Researcher: The target is the circadian clock protein KaiA from cyanobacteria: MRTADRQALLQQLKLDYSHILINYFTPDAPSPEKIDKFINALFCANIPVPQIIEMHMELIDEFSVQLKLEGLSDDTLLDYRLTLIDILAHLCELYRRSVPK

The starting antibody Fv, numbered sequentially along each chain, is: VH: DVQLQESGPSLVKPSQTLSLTCSVTGDFIGILLWSWIRKFPGNRLEYMGYVNRKGKPNYNPSLKSRISITRDTSKNQYYLDLNSVTTEDTATYYCANPILGYWGQGTLVTVSA VL: DIVLTQSPATLSVTPGNSVSLSCRASQSVEKYLHWYQQKSHESPRLLIKAATTRVSGIPSRFSGSGSGTDFTLSINSVETEDFGMYFCQQLYTKHLTFGGGTKLEIK

Here is the predicted structure of the unmutated complex.
């Protein structure tokens, strides 16, 4: 994959993840199907787990002041960490299934 | 790159409601708060309030009896309603996210009999 | 409300010289302070976020310093395009407030 094409893919994945992250613990939570589609996109694109964590931290930094103003609390930060953990757990299960027995 | 554009009347009579629309286009990833800000003659800026992505507003206490900020996500628009205006509400109104540095072009609204 | 007091109200400078603009907060806002530029008939332009971080695309002659209650915007070698209004803005509380502004004008 060309460097420019990979950057475009990473930016699209970051957009998709931002929508999952923002909505996960709200009434507009993404469907299981939408989450699965995102996880498969990460897997098929062979995105390294450290890069997923970097994407998450970049989004948190971009949101940080707005989140603070909304009454940021330990529970709010926990919600975003739990979302990341859930994404990583699903991805980890997908990798487990792909390993020859 | 995100673009914000205000629309609405430029002249409103005292005691009426000032109603403005902000149209949001482009990539607005990371915008969680949709704000209205006004600039009075004499260059004083006042943060009026915001509405968040769940539709919950937060208003400047000095305006909270008169202000409503609402959002229509299906149209990528959000709105300002300011009730019972007086000539002291004459200002340039901006839709903005001042935290991220996104501002519309501004629209001058004059309140005059 | 957190009051931001900017000084001086007007600053006259010859292009090529350097200036410093002051913003003082009525209580600590930590690093939650932005600097804006607004030229006549334009929308505000974010220059410095979080007291010290220059926004992408902003010339290196602009810099911010300070934390807590005392903040400074520095412009090294002022250019003719820099004349206009400068505002500080606190984002420490959700009732965001702006300073009264400093007008930078040609001497």
């Amino acid at each position: 994959m060309r460097t420019a094409d990979r950057q475009a893919l990473l930016q699209q994945l970051k957009l998709d993840y931002s929508h999952i992250l923002i909505n996960y613990f709200t009434p507009d939570a993404p469907s299981p199907e939408k989450i699965d589609k995102f996880i498969n996109a990460l897997f098929c694109a062979n995105i390294p787990v450290p890069q997923i964590i970097e994407m998450h931290m970049e989004l948190i930094d971009e949101f940080s002041v707005q989140l603070k103003l909304e009454g940021l609390s330990d529970d709010t930060l926990l919600d975003y960490r739990l979302t990341l953990i859930d994404i990583l757990a699903h991805l980890c299960e997908l990798y487990r299934r792909s390993v020859p027995k | 790159d995100v673009q914000l554009q205000e629309s609405g009347p430029s002249l409103v009579k005292p005691s009426q409601t000032l109603s403005l629309t902000c149209s949001v286009t482009g990539d607005f990833i990371g915008i969680l708060l949709w704000s209205w800000i006004r600039k009075f003659p004499g260059n004083r800026l006042e943060y009026m309030g915001y509405v968040n992505r769940k539709g919950k507003p937060n208003y400047n206490p000095s305006l909270k009896s008169r202000i409503s900020i609402t959002r229509d996500t299906s149209k990528n628009q959000y709105y300002l309603d300011l009730n019972s205006v007086t000539t002291e509400d004459t200002a340039t109104y901006y839709c903005a996210n001042p935290i991220l540095g996104y501002w519309g072009q501004g629209t001058l609204v004059t309140v005059s009999a | 409300d957190i009051v931001l007091t900017q000084s001086p109200a007007t600053l006259s400078v010859t292009p090529g010289n350097s200036v410093s603009l002051s913003c003082r907060a009525s209580q600590s806002v930590e690093k939650y302070l932005h600097w804006y530029q607004q030229k006549s008939h334009e929308s505000p332009r974010l220059l410095i976020k979080a007291a010290t971080t220059r926004v992408s695309g902003i010339p290196s002659r602009f810099s911010g310093s300070g934390s807590g209650t005392d903040f400074t915007l520095s412009i090294n070698s002022v250019e003719t395009e820099d004349f206009g209004m400068y505002f500080c803005q606190q984002l420490y509380t959700k009732h965001l407030t702006f300073g009264g502004g400093t007008k930078l004008e040609i001497k």

Modeller: All structures and binding outcomes here are computed predictions, not measurements.

Researcher: Light-chain Leu91 rests against target Val65. Does Leu91 to Arg make the binder stick better?

Modeller: No, predicted binding is far worse. The variant cannot be placed reliably, so its contacts are unknown. A long, charged side chain probably suits this hydrophobic spot poorly.

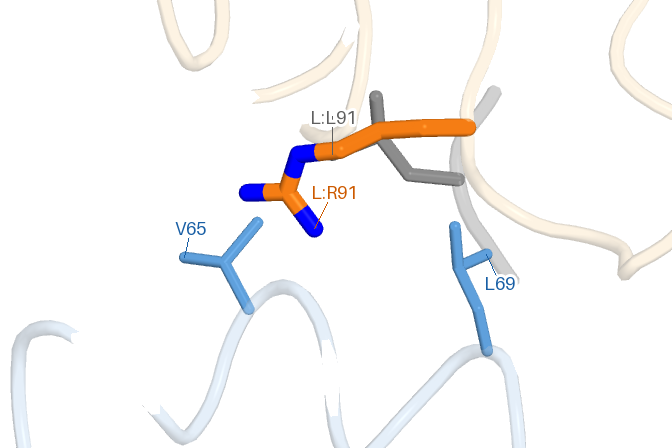
Light-chain Leu91 (gray) to Arg (orange), with target Val65 and Leu69 (blue). Here and below, any dashes link polar atoms that lie close in one sampled model; some don't hold up in repeat predictions, and the text doesn't count them.

Researcher: The backbone of heavy-chain Gly30 hydrogen-bonds to target Gln66. Would I regret ordering Gly30 to Asp?

Modeller: No, predicted binding improves, and this becomes the parent sequence. Asp30 touches and hydrogen-bonds to target His19, while light-chain Lys49 gains a salt bridge to target Asp61. Giving the histidine a polar partner plausibly helps.

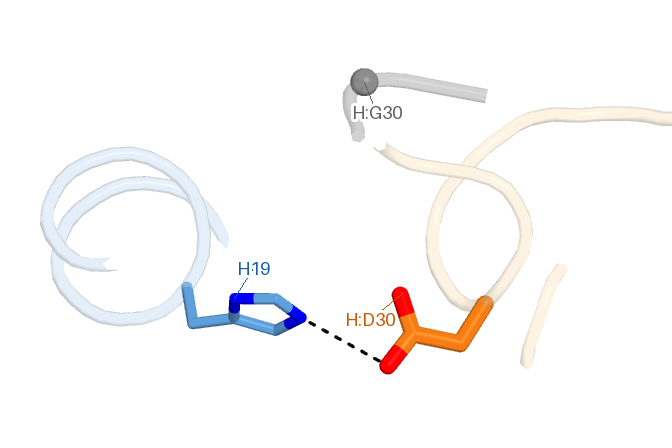
Heavy-chain Gly30 to Asp by target His19, with the old binder overlaid on the new pose.

Researcher: Heavy-chain Leu100 lies against target Glu62. Might Leu100 to Asn bind more poorly?

Modeller: No, it should bind better, and it is carried forward. Asn100 keeps that contact and hydrogen-bonds to the glutamate's backbone, while heavy-chain Phe28 and Ile31 meet target His19. A compact amide seems to fit this polar spot.

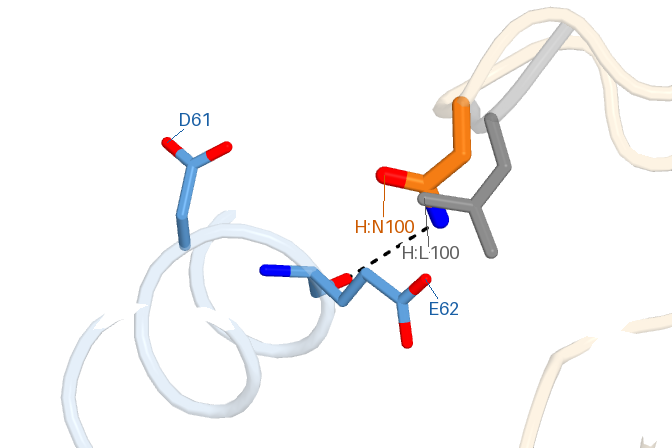
Heavy-chain Leu100 to Asn, with target Asp61 and Glu62.

Researcher: Heavy-chain Leu33 touches target Gln66 and Glu70, its backbone hydrogen-bonding to the former. Does Leu33 to Tyr strengthen binding?

Modeller: No, predicted binding stays roughly level, so leucine remains. Tyr33 adds a hydrogen bond to target Glu70 and heavy-chain Arg53 adds a salt bridge, but heavy-chain Tyr50 and Asn52 lose their bonds to it. The exchange may cancel out.

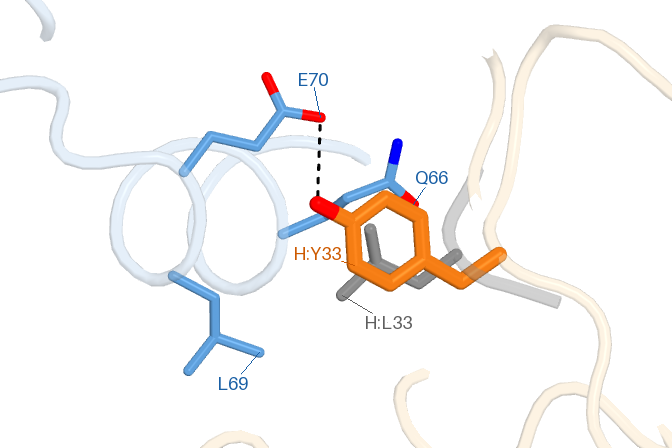
Heavy-chain Leu33 to Tyr, with target Gln66, Leu69 and Glu70.

Researcher: Heavy-chain Leu32 contacts target Phe63, and heavy-chain Ile99 contacts target Val65 and Gln66. Would I regret ordering Leu32 to Lys with Ile99 to Ser?

Modeller: No, modelled binding improves, and both join the parent sequence. Lys32 still touches target Phe63 and forms a salt bridge with target Glu62, which loses its hydrogen bond to heavy-chain Tyr102. Ser99 retains only target Val65. The new charge pair may explain the gain, but this round cannot separate the substitutions.

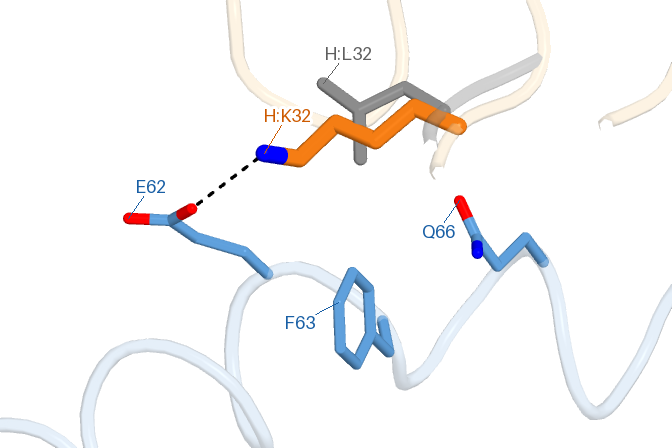
Heavy-chain Leu32 to Lys, with target Glu62, Phe63 and Gln66.

Researcher: Heavy-chain Phe28 sits against target Leu15 and His19. Might Phe28 to Tyr weaken binding?

Modeller: No, binding should be similar, and phenylalanine stays. Tyrosine makes the same contacts, suggesting its hydroxyl adds little.

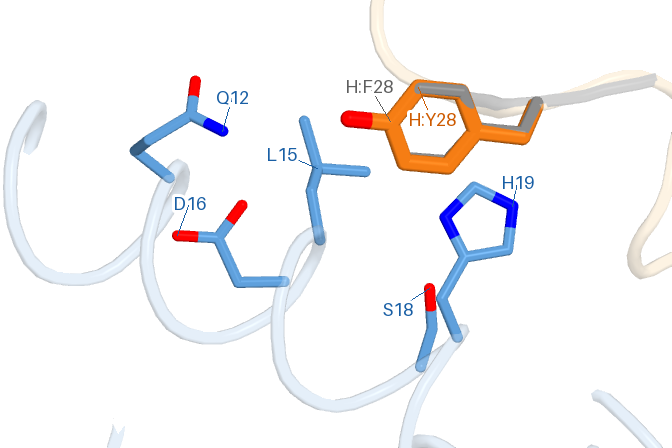
Heavy-chain Phe28 to Tyr, with target residues including Leu15 and His19.

Researcher: Heavy-chain Asn100 bonds to the backbone of target Glu62, and light-chain Leu96 grazes target Leu69. Do Asn100 to Ser and Leu96 to Glu together improve binding?

Modeller: No, the prediction is far worse, and neither is kept. Ser100 loses the hydrogen bond, and Glu96 only skims the target leucine. Serine may be too short, or the new charge poorly accommodated, or both.

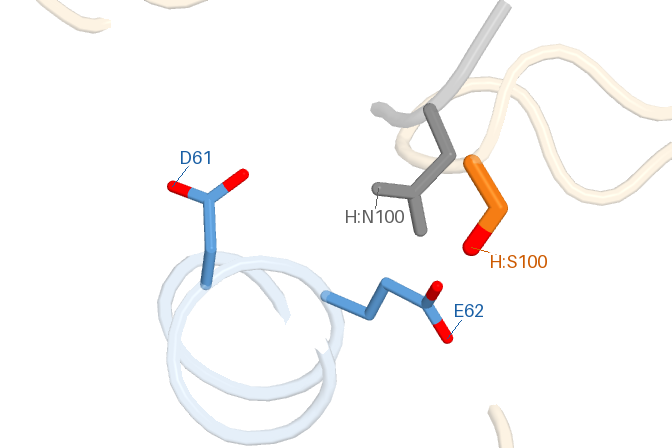
Heavy-chain Asn100 to Ser, with target Asp61 and Glu62.

Researcher: Heavy-chain Gly26 hardly reaches target Leu15. Is Gly26 to Ile an order I'd regret?

Modeller: Probably; predicted binding falls sharply, so glycine stays. Ile26 does settle against that leucine, but heavy-chain Phe28 and Asp30 lose packing with target His19, as does heavy-chain Lys32 with target Phe63. The loop may need glycine's flexibility.

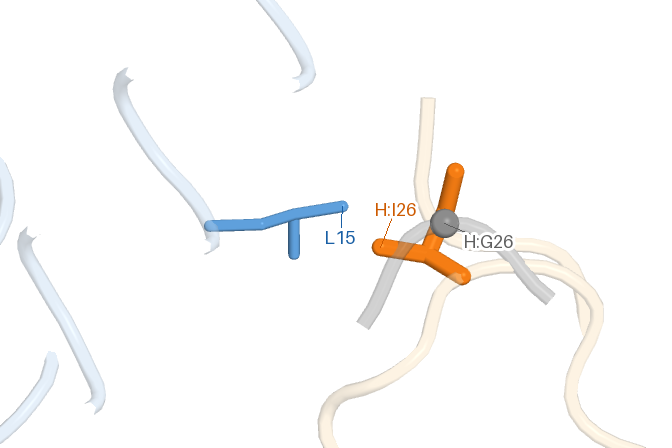
Heavy-chain Gly26 to Ile, with target Leu15.

Researcher: Heavy-chain Asn52 hydrogen-bonds to target Glu70, and light-chain Tyr32 leans on target Lys68. Might Asn52 to Phe with Tyr32 to Lys bind more poorly?

Modeller: Yes, much poorer binding is expected, and both are dropped. Phe52 touches target Gln66 and Glu70 without the hydrogen bond, and light-chain Lys32 scarcely meets target Lys68. The missing bond and repulsion between lysines could each contribute.

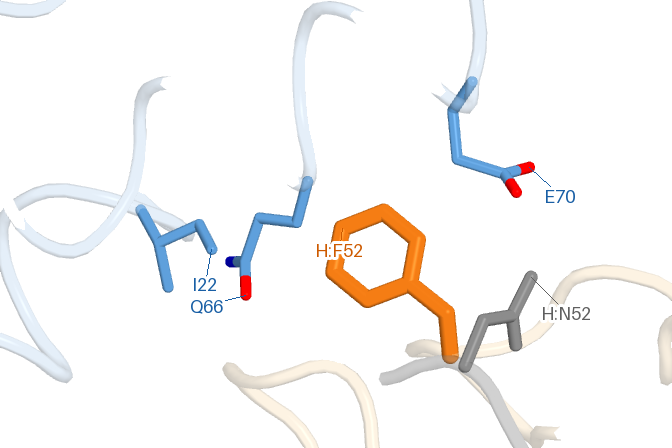
Heavy-chain Asn52 to Phe, with target Ile22, Gln66 and Glu70.

Researcher: At those same contacts, does heavy-chain Asn52 to Gly with light-chain Tyr32 to His help the binder stick?

Modeller: No, computed binding worsens, so the parent sequence stands. His32 still touches target Lys68, but Gly52 makes no lasting contact, and heavy-chain Tyr50 loses packing with target Glu70. I suspect the missing amide, though neither substitution is isolated.

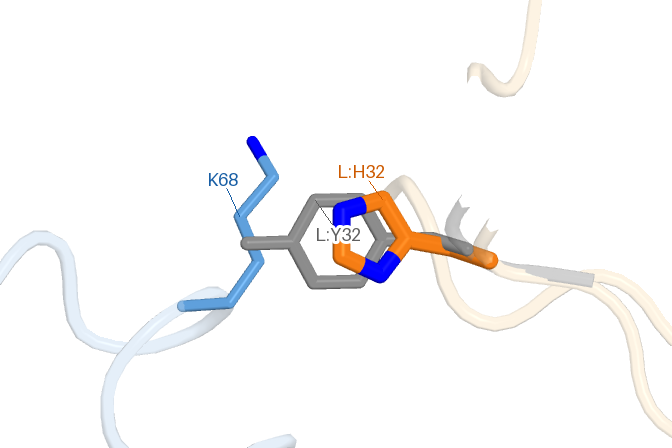
Light-chain Tyr32 to His, with target Lys68.

Researcher: Heavy-chain Tyr102 now only brushes target Glu62. Would I regret Tyr102 to Val?

Modeller: Probably; predicted binding drops, so tyrosine stays. Val102 has no stable target contact, and packing is lost between heavy-chain Asp30 and target His19, and between heavy-chain Lys32 and target Glu62. The ring may support the neighbouring loop.

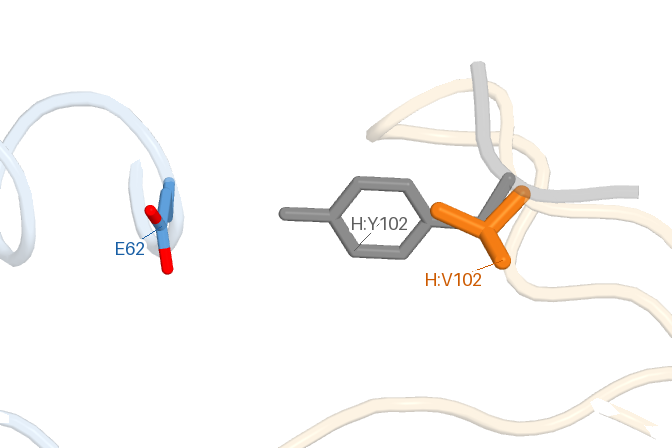
Heavy-chain Tyr102 to Val, with target Glu62.

Researcher: Heavy-chain Asn100 touches target Glu62 and bonds to its backbone. Might Asn100 to His bind less well?

Modeller: Yes, far weaker binding is expected, and asparagine stays. Histidine keeps both contacts, so the hydrogen bond alone is not enough. Heavy-chain Asp30 and Lys32 lose the same packing as in the previous round, perhaps because the larger ring displaces their loop.

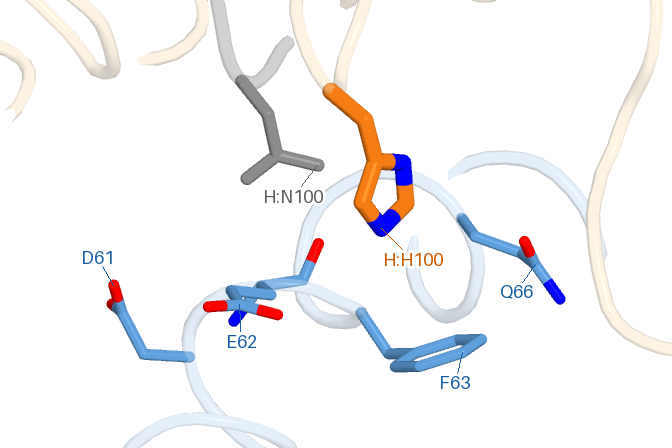
Heavy-chain Asn100 to His, with target Asp61, Glu62, Phe63 and Gln66.

Researcher: Returning to heavy-chain Phe28, against target Leu15 and His19, does Phe28 to Leu improve binding?

Modeller: No, predicted binding is about the same, and it is not kept. Leu28 retains only target Leu15, but the backbone of heavy-chain Gly26 bonds to target Gln11, and heavy-chain Ile31 meets target Ser18, possibly compensating.

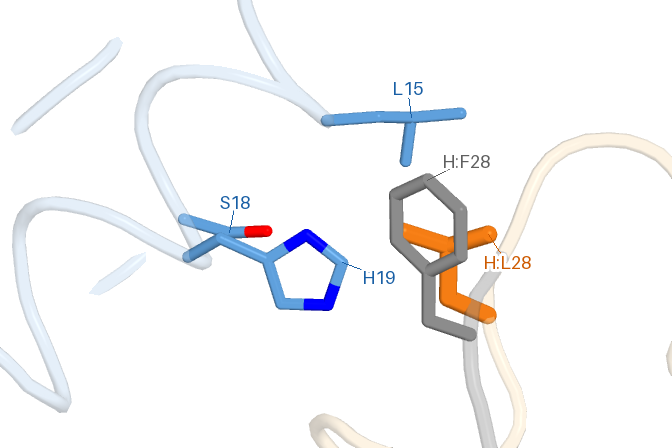
Heavy-chain Phe28 to Leu, with target Leu15, Ser18 and His19.

Researcher: Light-chain Tyr92 holds target Lys68 through packing and a backbone hydrogen bond. Would I regret ordering Tyr92 to Val?

Modeller: Not really; modelled binding is similar, though tyrosine stays. Val92 only grazes target Lys68 and Leu69, but a new salt bridge from light-chain Glu30 to that lysine may offset the loss.

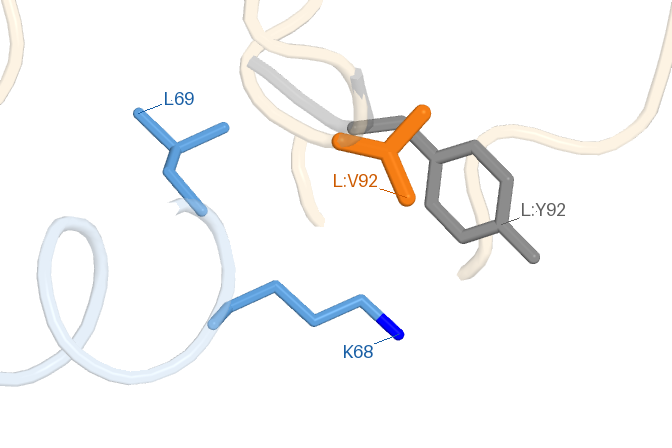
Light-chain Tyr92 to Val, with target Lys68 and Leu69.

Researcher: Light-chain Tyr32 also rests on target Lys68. Might Tyr32 to Asp bind more poorly?

Modeller: No, binding should be comparable, and the parent sequence stands. Asp32 forms a salt bridge with the lysine, while light-chain Tyr92 loses its packing there, apparently an even trade.

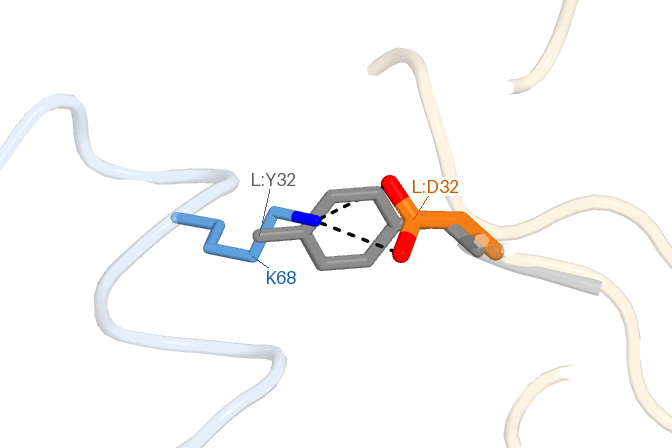
Light-chain Tyr32 to Asp, with target Lys68.

Researcher: Heavy-chain Tyr50 touches and hydrogen-bonds to target Glu70. Does Tyr50 to Leu tighten binding?

Modeller: No, predicted binding worsens, so it is dropped. Leu50 makes no steady contact, and heavy-chain Asn52 also lets go of target Glu70. A new salt bridge to it from heavy-chain Arg53 seems insufficient to replace both hydrogen bonds.

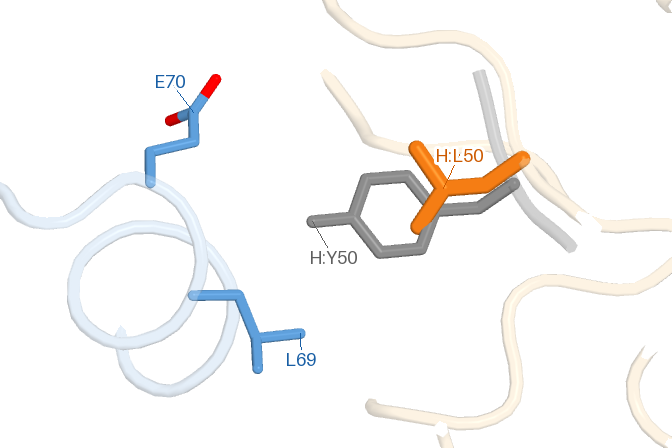
Heavy-chain Tyr50 to Leu, with target Leu69 and Glu70.

Researcher: Given light-chain Tyr92's packing and backbone bond with target Lys68, would I regret Tyr92 to Glu?

Modeller: Not really; expected binding is about unchanged, and tyrosine remains. A salt bridge replaces both contacts, perhaps gaining little because the paired charges must shed water.

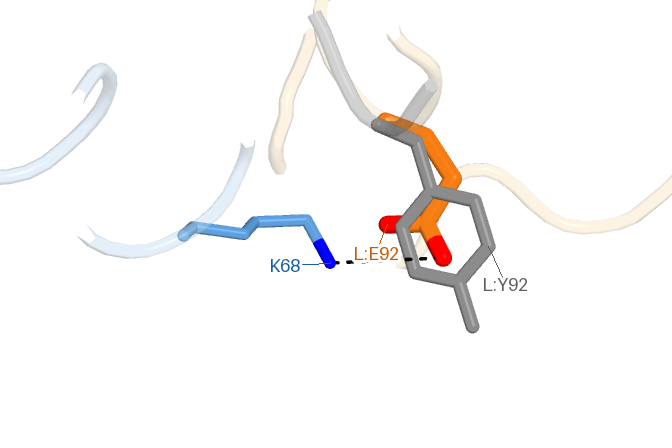
Light-chain Tyr92 to Glu, with target Lys68.

Researcher: Might heavy-chain Tyr50 to Lys, replacing a hydrogen-bond partner of target Glu70, bind more poorly?

Modeller: Yes, poorer binding is expected, so tyrosine stays. Despite its opposite charge, Lys50 forms no salt bridge and merely brushes target Leu69, while heavy-chain Asn52 loses packing with target Glu70. The rigid ring probably positions its donor better than a flexible chain can.

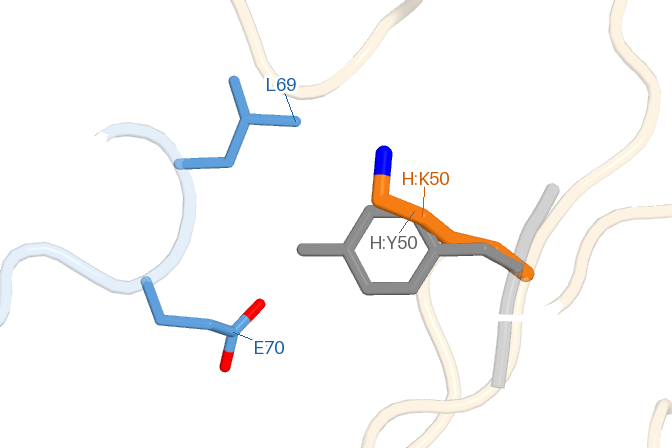
Heavy-chain Tyr50 to Lys, with target Leu69 and Glu70.

Researcher: Which design is best overall?

Modeller: The one combining heavy-chain Gly30 to Asp, Leu32 to Lys, Ile99 to Ser and Leu100 to Asn. It is predicted to bind far better than the start, with a confidently modelled interface: VH: DVQLQESGPSLVKPSQTLSLTCSVTGDFIDIKLWSWIRKFPGNRLEYMGYVNRKGKPNYNPSLKSRISITRDTSKNQYYLDLNSVTTEDTATYYCANPSNGYWGQGTLVTVSA VL: DIVLTQSPATLSVTPGNSVSLSCRASQSVEKYLHWYQQKSHESPRLLIKAATTRVSGIPSRFSGSGSGTDFTLSINSVETEDFGMYFCQQLYTKHLTFGGGTKLEIK

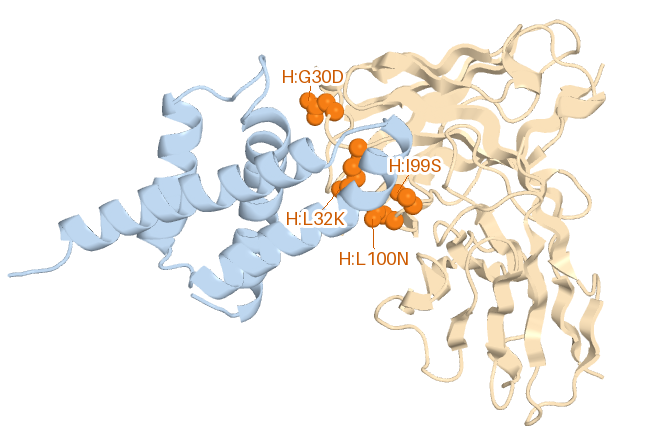
The final complex, with the target pale blue, the binder pale orange and the changed side chains as orange spheres.

Researcher: What does this target want from a binder?

Modeller: The predictions favor well-fitted polar partners along KaiA's helices. On the heavy chain, that means Asp30 for target His19, Asn100 for the backbone of target Glu62, and the donors Tyr50 and Asn52 for target Glu70. Heavy-chain Lys32, favored together with Ser99, pairs with target Glu62, while the backbones of heavy-chain Ile31 and Leu33 hold target Gln66. Hydrophobic light-chain Leu91 suits target Val65.

Heavy-chain position 28 tolerates tyrosine or leucine, and light-chain positions 32 and 92 each accept an acid beside target Lys68 without predicted gain. The predictions argue against arginine at light-chain 91, extra bulk at heavy-chain 26 or 100, and removing the rings at heavy-chain 50 or 102. Even residues that hardly reach the target may hold the contacting loops in place.